Substitutions in a minibinder against a Desulfobacter HEAT repeat protein

The target is a HEAT repeat protein from Desulfobacter, or possibly one domain of it.

Target sequence: MKDHIFGNLIDWGSTLDTLHLLRDSATLDDHQEELIRLLRYDKNWRLREAAVEAAVTLRKPSIEMVNQIVQLIKRDDLYYNIRIMATEVLSTLLPVIMENKELNKNLVRVFINEANHEVSALLSSPVPPIFHDVLDITYEQIQKFAATV

Starting binder sequence: SEERERLLREYKRLLRETRRLKRRVERYKNMFILAQDLIDFAELVIEAIENGTGNLSLSQLEYYLEKDKDDIEEIKEFIKEEEEEEEEN

Predicted structure:
Amino acid sequence: MKDHIFGNLIDWGSTLDTLHLLRDSATLDDHQEELIRLLRYDKNWRLREAAVEAAVTLRKPSIEMVNQIVQLIKRDDLYYNIRIMATEVLSTLLPVIMENKELNKNLVRVFINEANHEVSALLSSPVPPIFHDVLDITYEQIQKFAATV
Amino acid sequence: SEERERLLREYKRLLRETRRLKRRVERYKNMFILAQDLIDFAELVIEAIENGTGNLSLSQLEYYLEKDKDDIEEIKEFIKEEEEEEEEN
């Protein structure tokens, strides 16, 4: 039986309460597949926004989590504020991923190369200046880490 | 030649104009997405009130209404800016 701690997402007030409880008790790391379910829930962007905000508090983010964050950054069907938040979350989680010696080094390398490609492509596109600025900062960070893998 | 130089200047002008239009289209796209998101969220809140779904607390509702105000103001500012650009053209 899979983890279902967030329950039915139609009950999104209750889901938010659970999300905030897990964030505040520092137990969100145990429910990252469920957090990804929130990130991918297209029917409620406020719930997605809350999930992105909460993701910054992860202490042991998985490769799947940071891959999903990159997927949000590249989605051009999302309002840019969410993509900016996801980019900032990626910047916060990058050093945590790179310092975690328990992660598969090949998967980390694949992730870094994918993140590098996607952020570089966005920097060449007509994104708003405020998004471009956040992408620039994250790109420099990715380049620094890419040199170490 | 003078003809080559004139054509190069016109080409550069068209490139700048094309880039400007692409940025404007991107701004419209992003405001459309925001407006759709605000509409979708308003429908979720209405459904929660009418049908007892969602289980929103009063404090959750107040929080998201304040965020909606900020997003609505961003759309209003965009519309104002676009109206001013149309008057200039």

Every structure and binding outcome described here is a computed prediction, and none comes from measurement.

(1) The first mutant changes the binder from Y to D at position 64 and K to E at position 67, both in helix 3. Y64 lies against target L16 and R46, while K67 sits beside R46 and forms salt bridges with target E49 and E53. Modeling suggests that the binder loses much of its affinity. No reliable pose emerges, but the two new acids probably sacrifice aromatic packing and repel the target glutamates. The starting design remains the running best.

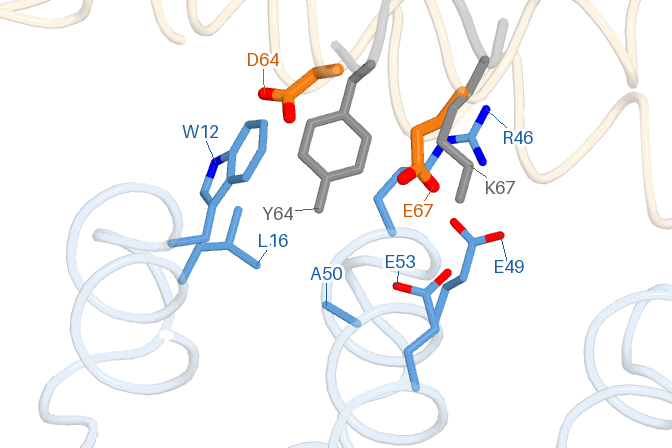
Y64D and K67E overlaid on the earlier pose, with old side chains gray, new ones orange, and target residues including L16, R46, E49 and E53 blue. Only one of the repeated predictions is pictured each time, with dashes for its possible hydrogen bonds; the discussion ignores those that don't recur across predictions.

(2) The substitutions are D to I at position 37 and E to I at position 74. In helix 2, D37 meets target W45 through packing and a backbone hydrogen bond; in helix 3, E74 hydrogen-bonds to target Y79 and Y80. All told, the mutant is predicted to bind about as well, and it is not kept. The pose shifts: I37 reaches Y79, I74 has no lasting contact, and binder D40 gains hydrogen bonds to target W45 and R46, which may offset the losses.

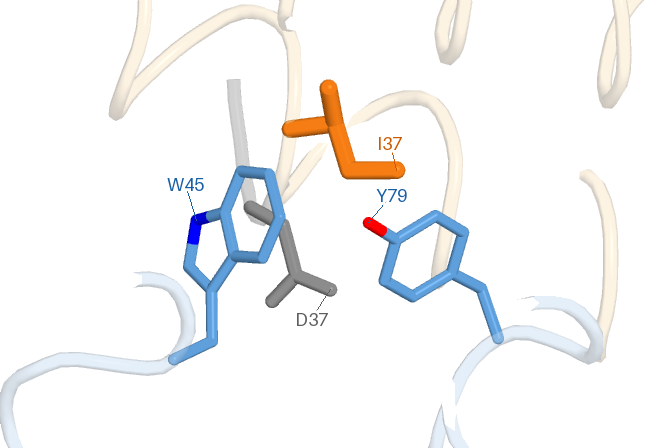
D37I with target W45 and Y79.

(3) Helix 3 receives D to K at position 68 and E to D at position 74. D68 forms a salt bridge with target R46, and E74 bonds to target Y79 and Y80. The computed binding outlook is strongly negative. The binder cannot be placed with confidence. Lysine plausibly repels R46, and the shorter aspartate may fall short of the tyrosines.

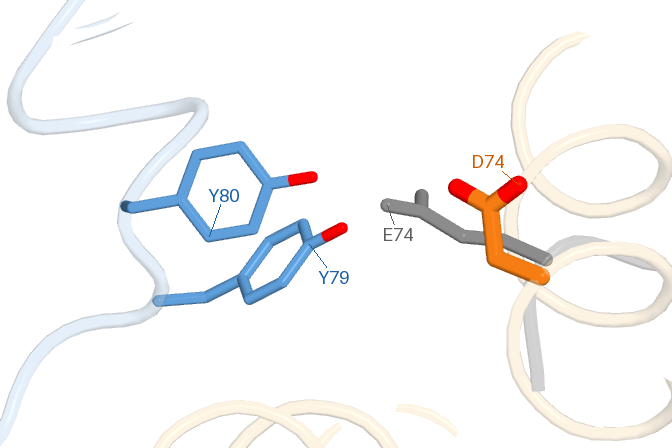
E74D overlaid on the earlier pose, with target Y79 and Y80.

(4) This mutant carries N to E at position 30 and Y to Q at position 63. N30, in helix 2, rests on target Y79 and Y80, whereas Y63 only grazes target E53. Predicted binding deteriorates. E30 retains both tyrosine contacts and Q63 has no steady partner, small differences that do not clearly explain the decline.

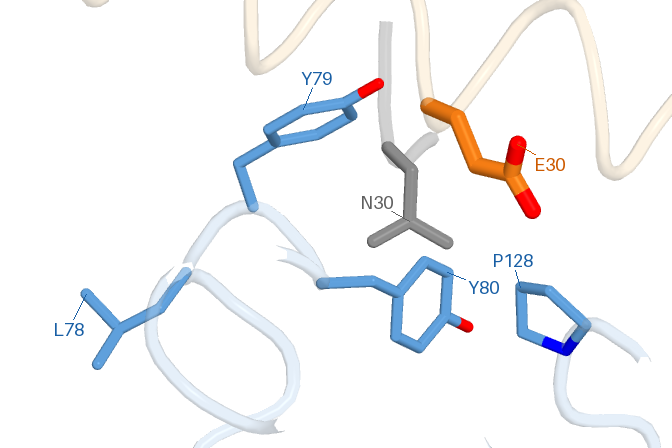
N30E with target L78, Y79 and Y80.

(5) Helix 2 receives I to P at position 33 and F to S at position 41. I33 covers the target loop D77, L78 and Y79, and F41 packs against target W12 and R46. Modeling suggests a large loss of affinity. Both new residues merely brush the target. Two nonpolar contacts are thus largely removed, and proline probably also disturbs the helix.

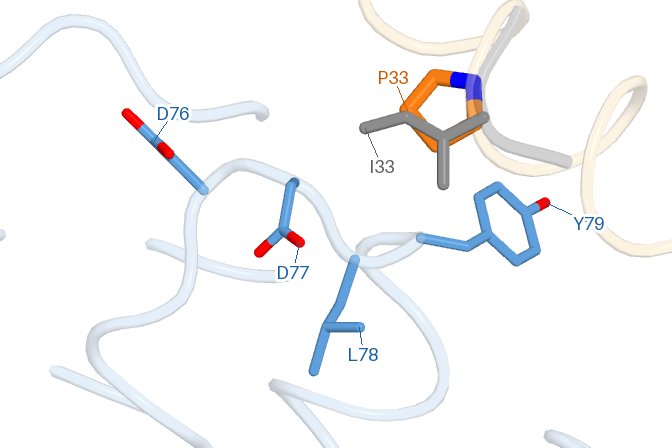
I33P beside the target loop from D76 to Y79.

(6) The substitutions are G to A at position 54 and E to D at position 66. The loop residue G54 makes backbone hydrogen bonds with target I10, W12 and G13; E66 has no regular target contact. All told, the mutant is predicted to bind more strongly, and it becomes the running best. A54 keeps the G13 bond and packs against W12, binder F41 gains target W45, and D66 stays out of contact. The added methyl group may suit the tryptophan surface, although neither substitution is tested alone.

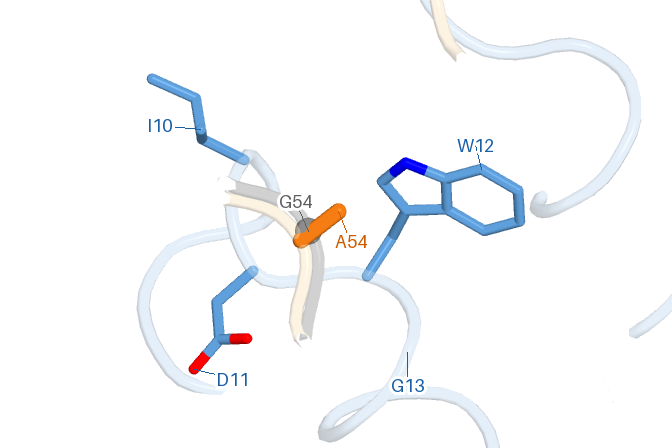
G54A with target I10, D11, W12 and G13.

(7) This mutant carries D to L at position 37 and A to T at position 54. D37 contacts target W45, and A54 contacts target W12 and G13. The modeled outlook for binding is strongly negative. L37 holds W45 and adds target Y79, but T54 disengages from the target. A side chain branched at its beta carbon may be incompatible with the close backbone approach to G13, though leucine could share the blame.

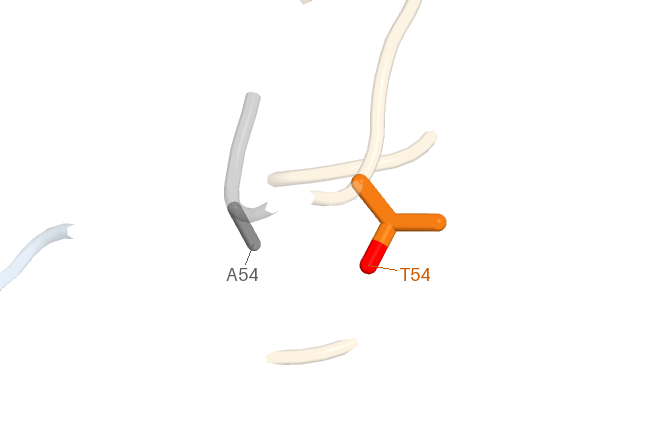
A54T, with the old binder overlaid on the new pose.

(8) The substitutions are K to R at position 29 and N to Y at position 55. K29 forms a salt bridge with target D76 and bonds to its backbone, while the loop residue N55 hydrogen-bonds to target D11. Binding is expected to deteriorate sharply. R29 loses the salt bridge and approaches the positive target R83, Y55 only skims target G13, and binder A54 loses its G13 bond. Charge repulsion and a dislodged loop are both plausible causes.

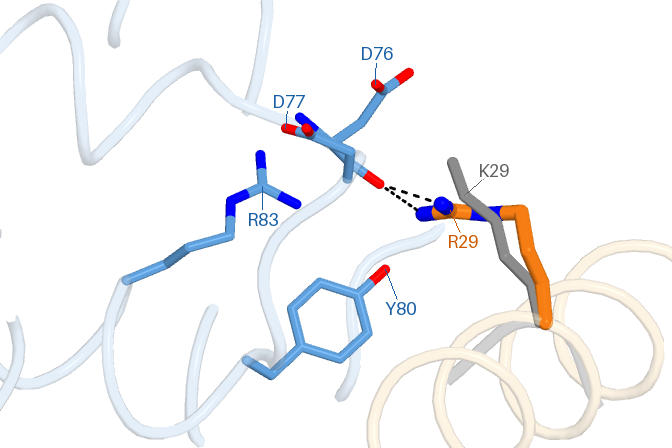
K29R with target D76 and R83.

(9) Helix 2 receives D to I at position 37 and F to W at position 41. D37 bonds to target W45, and F41 touches target W12, W45 and R46. Modeling suggests that the binder loses affinity. I37 still leans on W45 but lacks the backbone hydrogen bond, and W41 keeps only W12 and R46. A looser hold on W45 may be responsible.

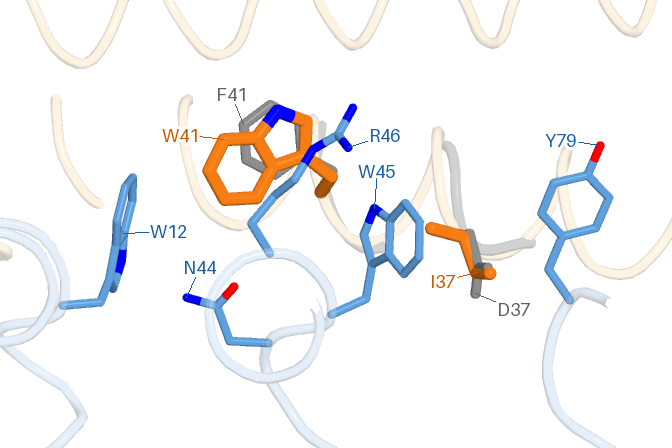
F41W and D37I with target W12, W45 and R46.

(10) This mutant carries Y to F at position 11, in helix 1, and V to T at position 45, in helix 2. Neither original residue contacts the target consistently. Overall, the mutant is predicted to bind more strongly, and both substitutions are carried forward. F11 stays out of contact and T45 just reaches target W12. Elsewhere, binder N30, L34 and F41 gain interactions with target Y80, W45 and N44, respectively, while some other packing lapses. The benefit may be indirect, through a small adjustment of helix 2.

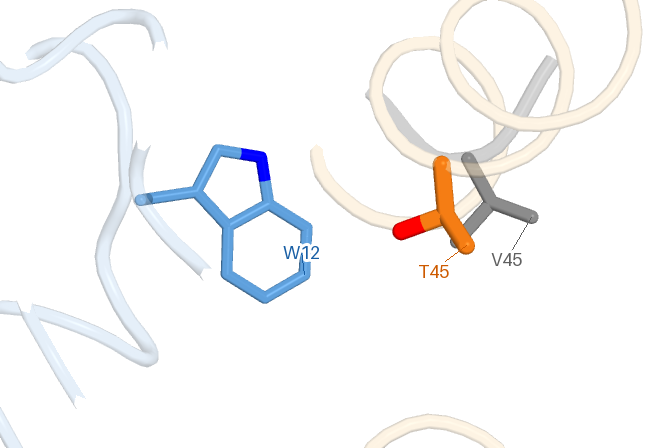
V45T with target W12.

(11) The substitutions are Y to D at position 28 and D to N at position 37. Y28 lies in a loop without a steady target partner; D37 packs against target W45 and shares a backbone hydrogen bond with it. The computed binding outlook is strongly positive, making this the running best. N37 preserves both interactions and D28 adds none, so the contacts do not explain the gain. A neutral amide may cost less to bury beside tryptophan than a carboxylate, but D28 could also contribute.

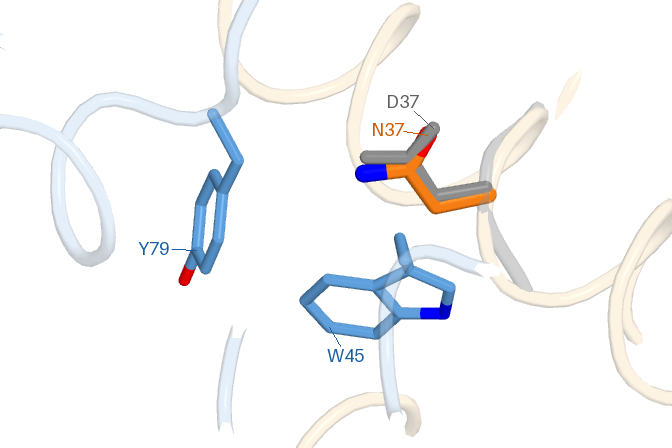
D37N with target W45 and Y79.

(12) Helix 2 receives K to Y at position 29 and L to V at position 38. K29 pairs with target D76, and L38 lightly touches target W45 and R46. Predicted binding deteriorates. Y29 retains the bond to the D76 backbone but cannot form a salt bridge. V38 only grazes W45, and binder L34 loses its packing there. The missing charge pair and thinner packing probably both matter.

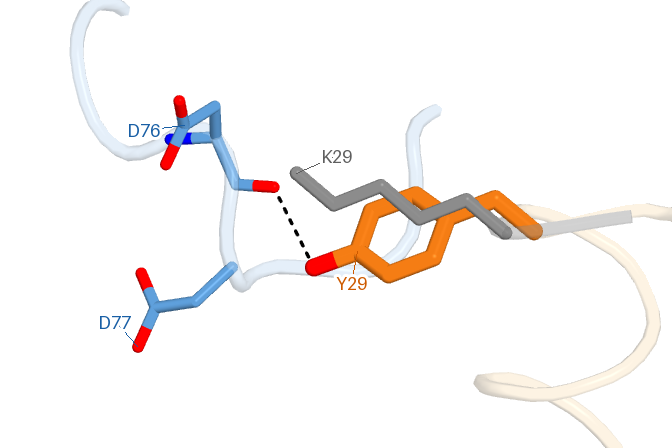
K29Y with target D76 and D77.

(13) This mutant carries L to E at position 34 and L to M at position 56. L34 spans target W45 and Y79, and the loop residue L56 rests on target W12. Modeling suggests that affinity falls. E34 packs against and hydrogen-bonds to Y79 but leaves W45, while M56 keeps W12 and adds target G13. A carboxylate is probably a poor replacement for leucine between two aromatic rings.

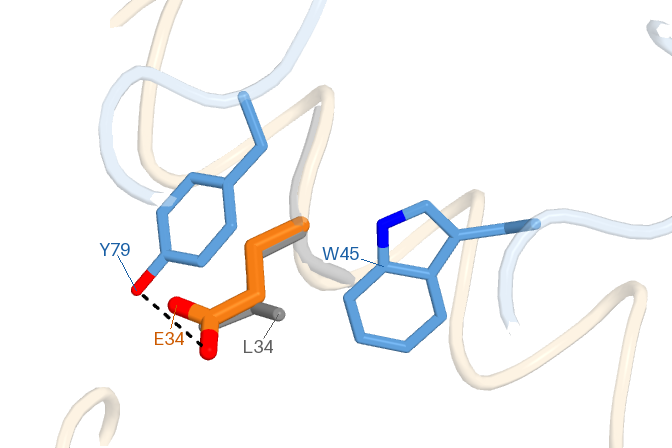
L34E with target W45 and Y79.

(14) The substitutions are L to Y at position 34 and N to Y at position 37. Both original residues touch target W45, and L34 also touches target Y79. All told, the mutant is predicted to bind more weakly. Y37 adds contacts with target D77, L78 and Y79, yet Y34 loses W45 and binder K29 loses its bond to the target D76 backbone. The two large rings may gain contacts at the expense of better ones.

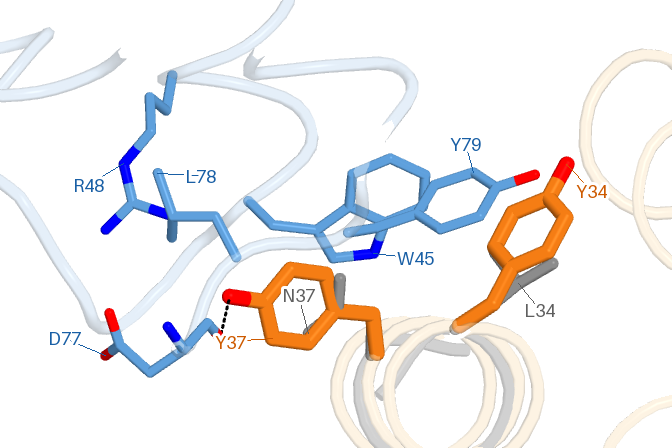
N37Y and L34Y with target W45, D77, L78 and Y79.

(15) This mutant carries R to K at position 19 and Q to L at position 60. R19, in helix 1, has no lasting target contact; Q60, in helix 3, hydrogen-bonds to target D17 and the G13 backbone. The modeled binding outlook is neutral, and the running best stands. K19 remains out of contact, while L60 lies against target G13 and L16. Nonpolar packing apparently compensates for the lost hydrogen bonds.

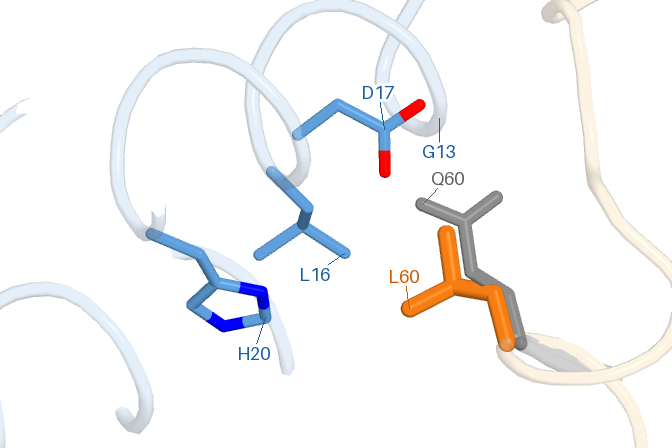
Q60L with target G13, L16 and D17.

(16) The substitutions are L to Q at position 44 and Y to A at position 64. Binder L44 contacts target W12 and N44, and Y64 covers target W12, L16 and R46. Binding is expected to deteriorate. Q44 exchanges its packing for a hydrogen bond to the target K43 backbone, A64 reaches only W12, and binder K67 loses its salt bridge with target E49. Reduced nonpolar coverage is a likely cause.

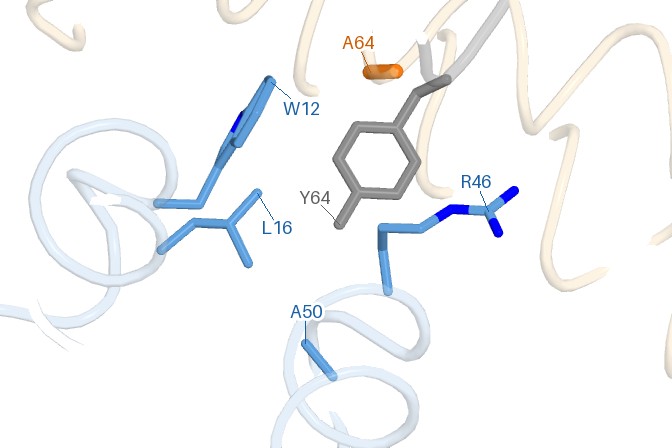
Y64A with target W12, L16 and R46.

(17) This mutant carries L to M at position 34 and Q to K at position 60. L34 sits against target W45 and Y79, and Q60 bonds to target G13 and D17. Modeling suggests that the binder loses affinity. M34 retains only Y79, while K60 gives up G13, touches target L16 and forms a salt bridge with D17. The new charge pair seems insufficient to repay the losses at W45 and G13.

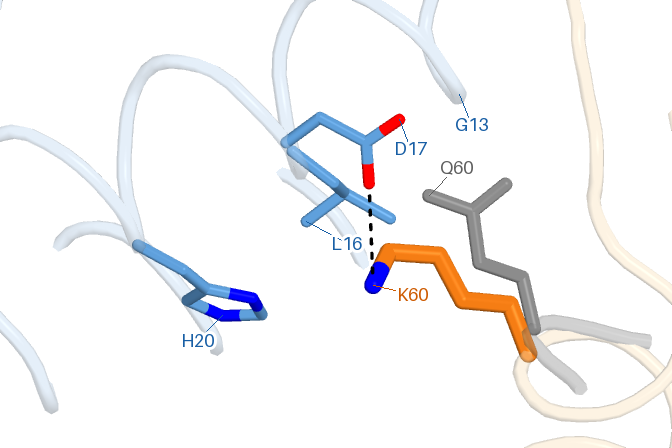
Q60K with target G13, L16 and D17.

(18) Helix 2 receives L to F at position 34 and L to V at position 44. The first leucine contacts target W45 and Y79, the second target W12 and N44. Overall, the mutant is predicted to bind far more weakly. F34 keeps both partners, but V44 scarcely reaches target W12 and K43. Valine is probably too short here, although a cost from the bulkier F34 cannot be excluded.

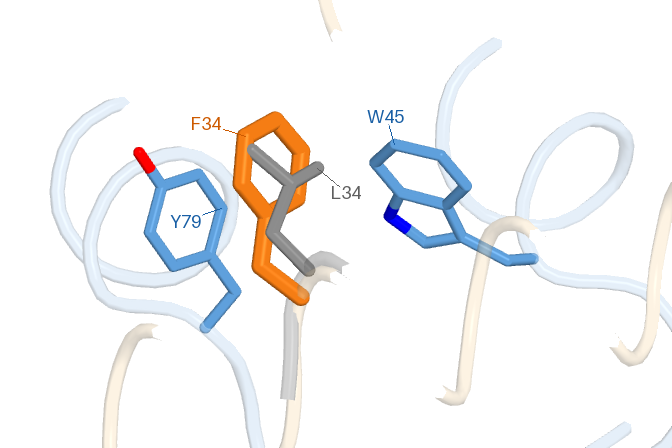
L34F with target W45 and Y79.

(19) Helix 3 receives Q to L at position 60 and Y to F at position 64. Q60 bonds to target G13 and D17, and Y64 packs against target W12, L16 and R46. The computed binding outlook is neutral, and the mutant is not kept. L60 again meets G13 and L16, and F64 preserves all three contacts, suggesting that the ring matters more than its hydroxyl.

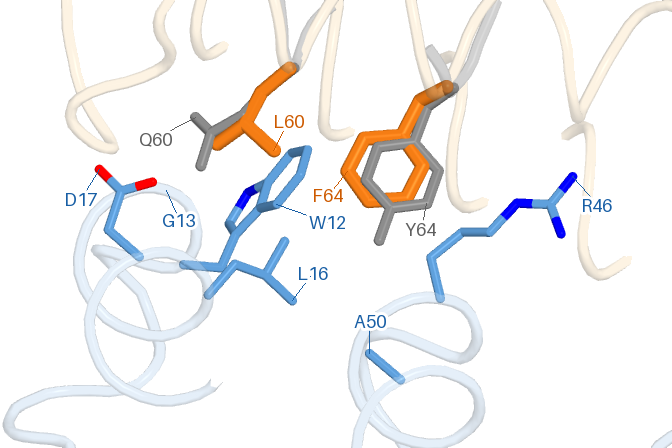
Y64F and Q60L with target W12, G13, L16, D17 and R46.

The best design overall is mutant 11, which is predicted to bind far better than the starting design. It carries Y to F at position 11, Y to D at 28, D to N at 37, V to T at 45, G to A at 54 and E to D at 66.

Final binder sequence: SEERERLLREFKRLLRETRRLKRRVERDKNMFILAQNLIDFAELTIEAIENGTANLSLSQLEYYLDKDKDDIEEIKEFIKEEEEEEEEN

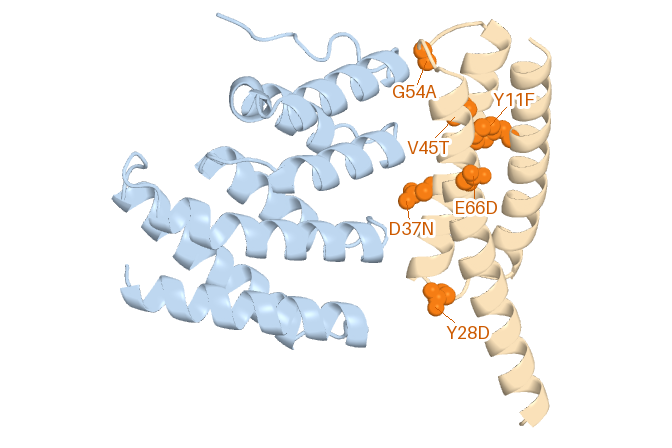
The final complex, with the target pale blue, the binder pale orange, and side chains that differ from the start as orange spheres.

Because every mutant pairs two substitutions, preferences at single positions are inferences. The predictions favor well-fitted nonpolar side chains over the target's aromatic residues: binder I33 and L34 against target Y79, with L34 also reaching W45, and binder F41, L44, L56 and an aromatic ring at 64 around target W12. They also favor the combinations that place a neutral asparagine at 37, beside target W45, and a small alanine at 54, which keeps a backbone bond to target G13. Position 60 accepts glutamine or leucine.

Around this packing, the predictions favor complementary charges: binder K29 with target D76, binder K67 with target E49, and binder D68 and D71 with target R46. They disfavor mutants that reverse the charge at 67 or 68, introduce proline at 33, shrink the side chains at 41, 44 or 64, replace K29 or L34, or put threonine at 54 or tyrosine at 55. Added bulk or an extra polar bond brings no predicted benefit in the mutants that give up packing on target W45.